Interviewer: The target is acyl carrier protein from Bacillales: MDIQEFLKIFAEDIVMLEPEDVTPDTILDELEDWDSLAIISLNVALDEHFGFTLNQEEIKNLESVSDILTIINKKSNI

The starting minibinder is: PSRRELFLATLKIAQGVRRVQQEQIRPFRKELKKVEEELGPDSEEAKEIRRKIRRVREVFKEPLDVLVDILQELLNN

This is the structural model for those sequences.
């Protein structure tokens, strides 16, 4: 799965936005729908597509969509 | 059905409810952006739109909280 496919999933299935409204620079805390449901949805998507999930500490440290992409790249390319 | 099947089905329902909520909020969010640019973020017009958004979120709060509780229960076995 490439970055553009993940951004589409993140926008549509996790935070319920159009793909055009989400970029790597998007700040998670500025999204009103970045909440417990979004986090559950994110971990389901990560597990389904990449075979890993994030714990509470890792979620707490996320600031932007790019932070999620960095973790995906780090864990998927190893 | 397995717990995983119940979890995924419940998640799809919660995401659907969230999507309906967002469809109700989206036009207000677009209007709010324009009003903030034209009249300022502290204008009475901006405050009224934020109140409308808050009311939509209040309508969906309890259903979404229940669905999240069910999802969290299914995750814990």
């Amino acid at each position: 799965m490439d970055i553009q496919e993940f951004l589409k999933i993140f926008a549509e299935d996790i935070v319920m936005l159009e793909p055009e409204d989400v970029t790597p620079d998007t700040i998670l805390d500025e999204l009103e729908d970045w909440d417990s449901l979004a986090i559950i949805s994110l971990n389901v998507a990560l597990d389904e597509h990449f075979g890993f999930t994030l714990n509470q500490e890792e979620i707490k440290n996320l600031e932007s969509v790019s932070d999620i992409l960095t973790i995906i790249n780090k864990k998927s390319n190893i | 059905p397995s717990r995983r099947e119940l979890f995924l089905a419940t998640l799809k329902i919660a995401q659907g409810v969230r999507r309906v909520q967002q469809e109700q909020i989206r036009p207000f969010r677009k209007e709010l952006k324009k009003v903030e640019e034209e009249l300022g973020p502290d204008s009475e017009e901006a405050k009224e739109i934020r109140r409308k958004i808050r009311r939509v979120r209040e309508v969906f709060k309890e259903p979404l909280d229940v669905l999240v509780d069910i999802l969290q229960e299914l995750l814990n076995n």

Designer: All structures and binding outcomes here are computed predictions, not laboratory measurements.

Interviewer: What does K47Q do in the binder?

Designer: Predicted binding stays about the same. Neither lysine nor glutamine at this second-helix position makes lasting contact with the target. The starting design remains the template, meaning the best design so far, on which each variant is built.

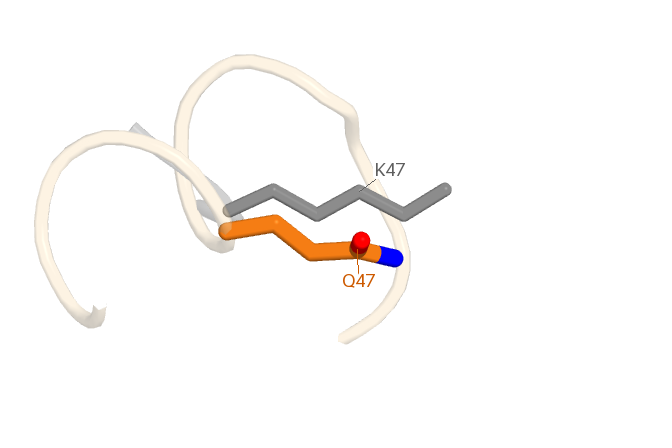
K47Q, with the old side chain gray and the new one orange; target residues are blue in close-ups, but none is near enough here. Dashes in these pictures mark polar contacts in a single prediction; the text follows the consensus of the predictions, so the two can differ.

Interviewer: And Q22L, in the first helix?

Designer: Predicted affinity falls, so Q22 stays. Glutamine rests against the target's M16 and hydrogen-bonds to its D33. Leucine keeps the M16 contact but cannot form that bond, and the binder's R19 also loses its contact with M16. The site may prefer a polar side chain.

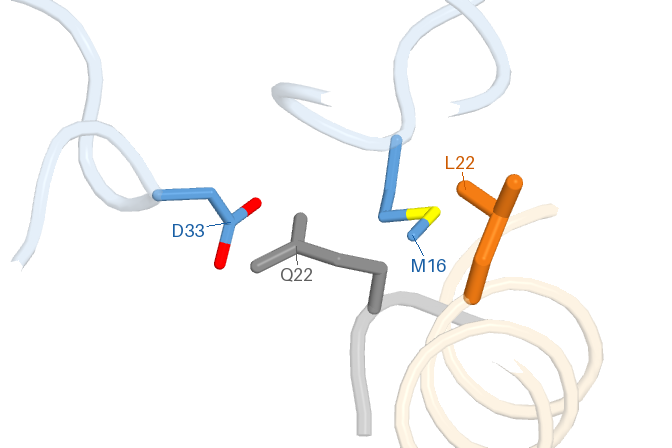
Q22L beside target residues M16 and D33.

Interviewer: How does R18Y fare?

Designer: It comes out far behind in the prediction. From the first helix, R18 lies against the target's M16, D33 and L37 and forms salt bridges with D33 and D35. Tyrosine preserves the packing and hydrogen-bonds to D33, but has no positive charge to pair with the aspartates. Losing those bridges probably explains the large drop.

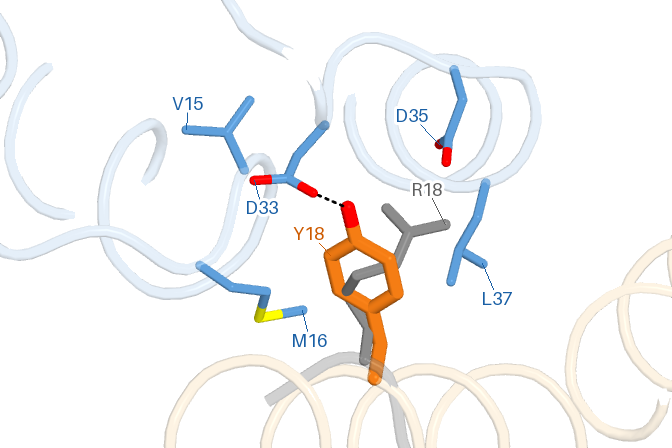
R18Y among target residues V15, M16, D33, D35 and L37.

Interviewer: What about reversing a charge with R26E?

Designer: The prediction hardly moves, and the template stands. R26, further along the first helix, only grazes the target's E18, and glutamate finds no stable partner. This charge seems to contribute little in the current template.

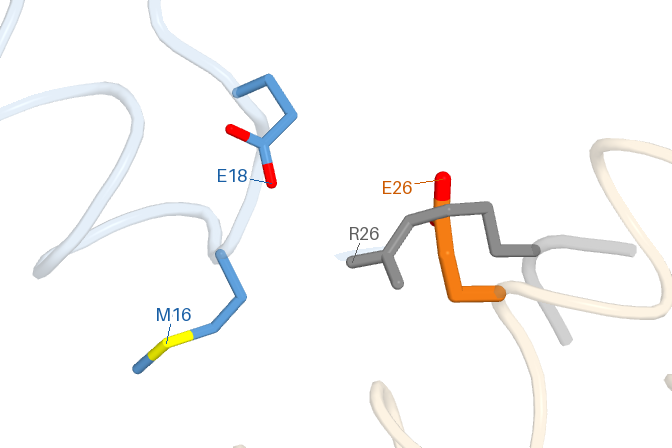
R26E with the target's M16 and E18.

Interviewer: What happens with L64A, in the second helix?

Designer: Predicted affinity is essentially unchanged, so leucine stays. It only brushes the target's L37, which suggests there is little to lose when the shorter alanine falls out of reach.

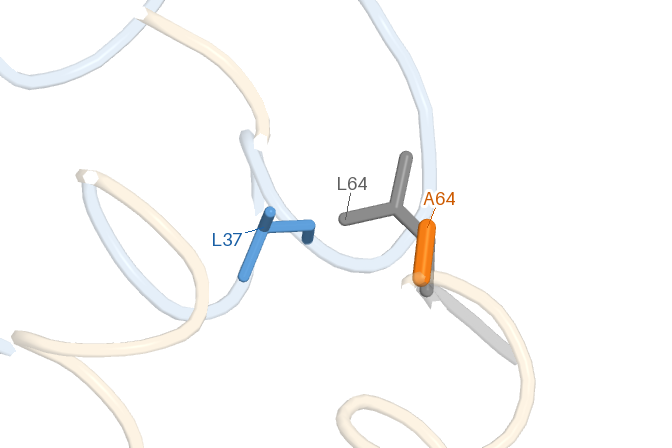
L64A near target residue L37.

Interviewer: And R26P?

Designer: That change is predicted to impair binding. The faint contact with the target's E18 disappears, but R26E gives it up too at no evident cost. A likelier cause is the backbone: proline lacks the amide hydrogen used in helical hydrogen bonds and may distort the first helix.

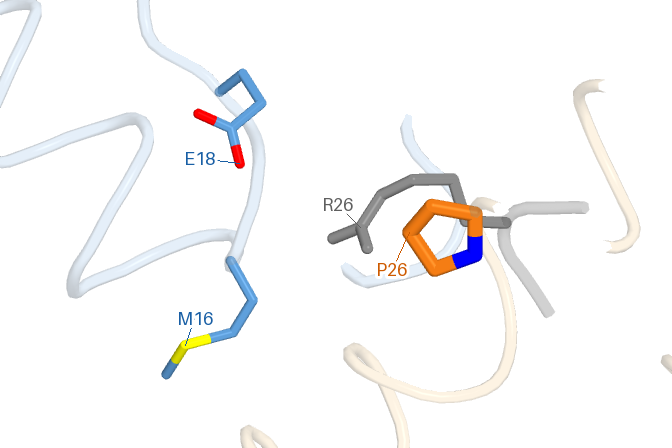
R26P with target residues M16 and E18.

Interviewer: How does F7W compare with the template?

Designer: Predicted binding is weaker. Either ring, early in the first helix, sits against the target's hydrophobic I40 and V44. With tryptophan, however, the binder's L71 loses its contact with I40. The bulkier ring may disturb the way both helices share this patch.

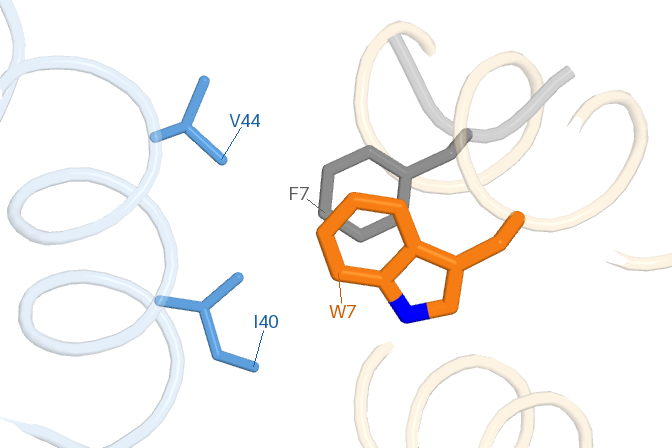
F7W against the target's I40 and V44.

Interviewer: What does Q22R do?

Designer: It comes out behind in the prediction. Arginine still touches the target's M16, but hydrogen-bonds to the backbone of E12 instead of to D33. Meanwhile the binder's Q15 loses contact with M16, and its R18 loses both packing and a salt bridge with D33. An added positive charge might seem to suit this acidic surface, yet here it appears to unsettle its neighbours.

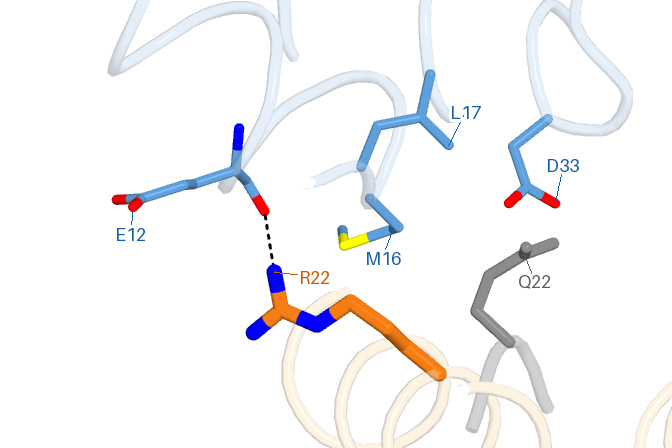
Q22R among target residues E12, M16, L17 and D33.

Interviewer: And Q22E, at the same position?

Designer: It is roughly level with the template in the prediction, so glutamine remains. Glutamate keeps the contact with the target's M16 but loses the hydrogen bond and puts a negative charge near D33. Losing that bond therefore cannot by itself explain the leucine and arginine results. A polar side chain of glutamine's size may be what matters, though the contacts don't show why the like charges are tolerated.

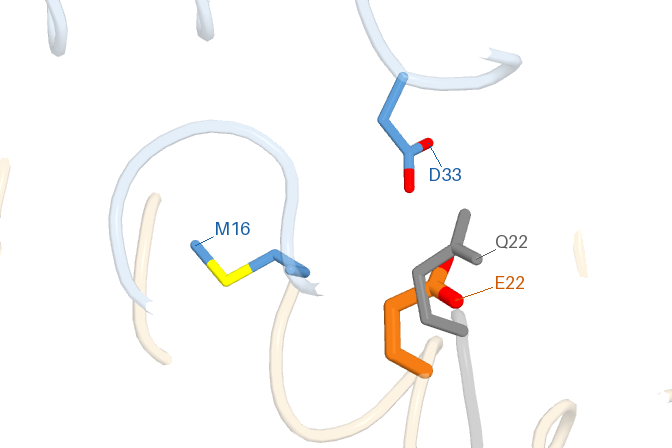
Q22E beside the target's M16 and D33.

Interviewer: What comes of Q15L?

Designer: Predicted affinity falls. Q15, in the first helix, touches the target's M16 and hydrogen-bonds to S41 and the backbone of D13. Leucine trades all of this for contact with the target's L37, which apparently does not make up for the lost anchoring.

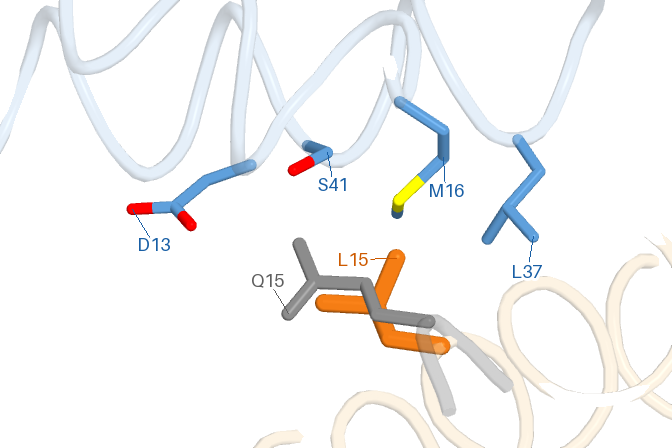
Q15L with target residues D13, M16, L37 and S41.

Interviewer: What about P1S, at the binder's N-terminus?

Designer: Predicted binding is stronger, and this variant becomes the template. Neither proline nor serine in this loop position holds a contact with the target, so the contacts leave the gain unexplained.

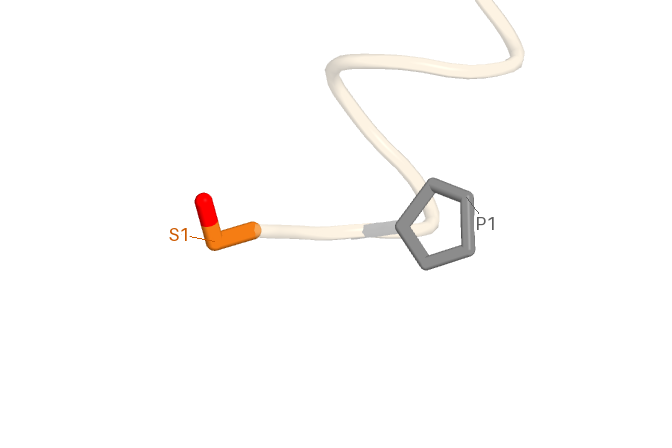
P1S, with the old binder laid onto the new pose and no target residue close enough to draw.

Interviewer: How does L64H fare on that template?

Designer: Predicted affinity rises, so the template now carries P1S/L64H. Histidine settles against the target's L37, which leucine only skims. Along the same helix, the binder's V68 loses its contact with L37 while its L75 gains one with the target's I40. Since alanine here makes little difference, the benefit plausibly comes from something histidine adds, perhaps fuller packing or a shift in how the helix sits.

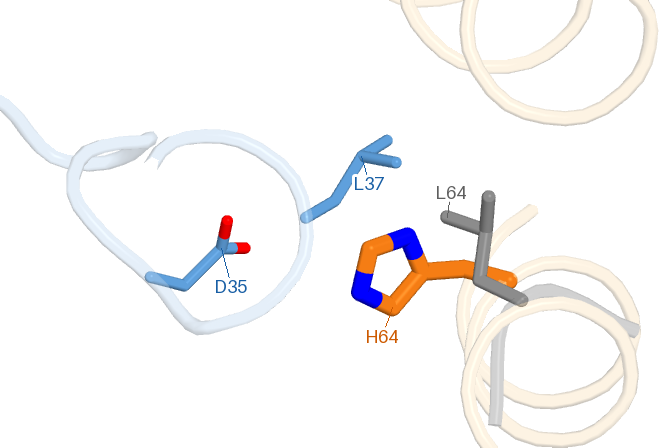
L64H near the target's D35 and L37.

Interviewer: And K30H?

Designer: Predicted binding holds about steady, and the change is not kept. Neither lysine nor histidine engages the target consistently from this part of the first helix.

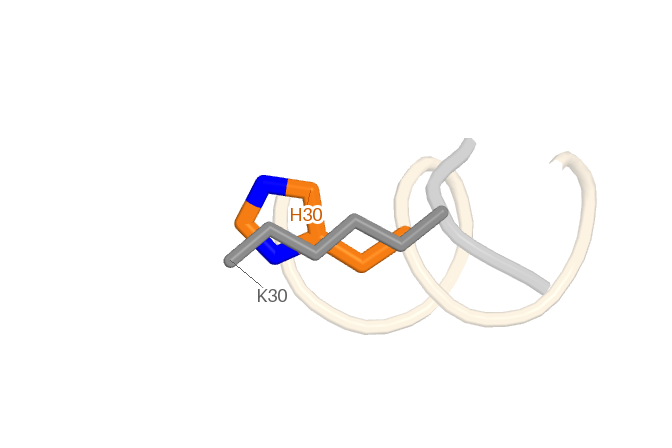
K30H, with no target residue near enough to show.

Interviewer: What does A9G do?

Designer: It makes no clear difference to predicted affinity, so alanine stays. Neither residue has a lasting target contact. Glycine tends to loosen helices, but no such penalty shows at this first-helix position.

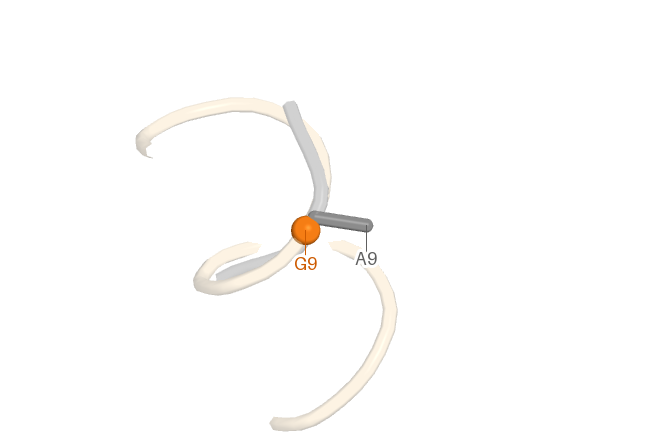
A9G, with no target residue within drawing range.

Interviewer: What about K12A?

Designer: The variant and the template come out about even in the prediction, and lysine is retained. Although position 12 lies between interface residues on the first helix, neither side chain keeps hold of the target.

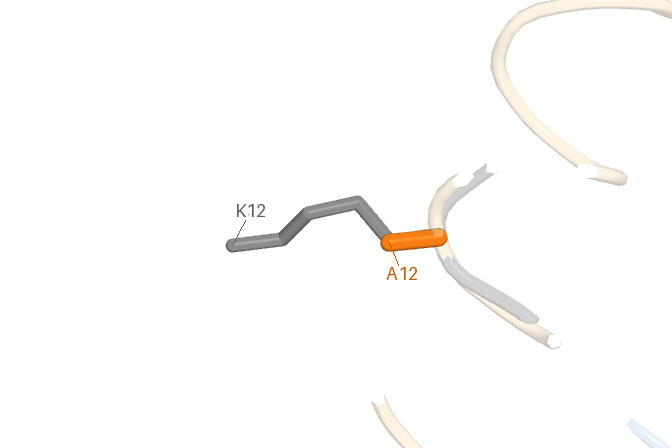
K12A, with no target residue close enough to appear.

Interviewer: And E73A?

Designer: Predicted binding is much the same, leaving the template as it is. This second-helix position has no persistent target contact as either glutamate or alanine.

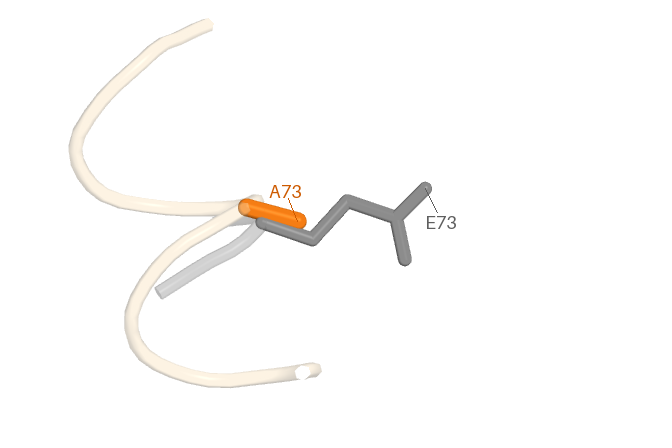
E73A, with the target too distant to be drawn.

Interviewer: Which design is best overall?

Designer: The P1S/L64H variant, which comes out far ahead of the starting design in the prediction, with a confidently modelled interface. In that model the binder's R26 forms a salt bridge with the target's E18, and its Q15 no longer bonds to the target's D13 backbone. Its sequence is: SSRRELFLATLKIAQGVRRVQQEQIRPFRKELKKVEEELGPDSEEAKEIRRKIRRVREVFKEPHDVLVDILQELLNN

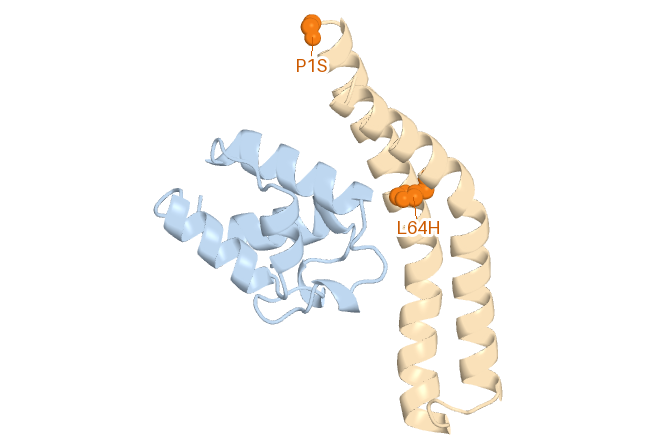
The whole final complex, with the target pale blue, the binder pale orange and the side chains changed by P1S/L64H as orange spheres.

Interviewer: So what does this target want from a binder?

Designer: The predictions favor well-placed positive charges facing its acidic residues, alongside snug packing on its hydrophobic ones. The clearest case is arginine at binder position 18, bridging the target's D33 and D35. The binder's R19 pairs with the target's D13, and its R57 with E32 and D33, though no variant tests either. Near the target's M16, the predictions favor glutamine at binder position 15, bonded to the target's S41, and glutamine or glutamate at 22.

The target's L37, I40 and V44 are covered by the binder's F7, L11, A14, H64, L71 and L75, with histidine preferred over leucine at 64. Serine is favored at position 1 for reasons that remain unclear. The changes to avoid, going by the predictions, are tyrosine at 18 above all, leucine at 15 or 22, arginine at 22, the larger tryptophan at 7 and proline within the helix at 26.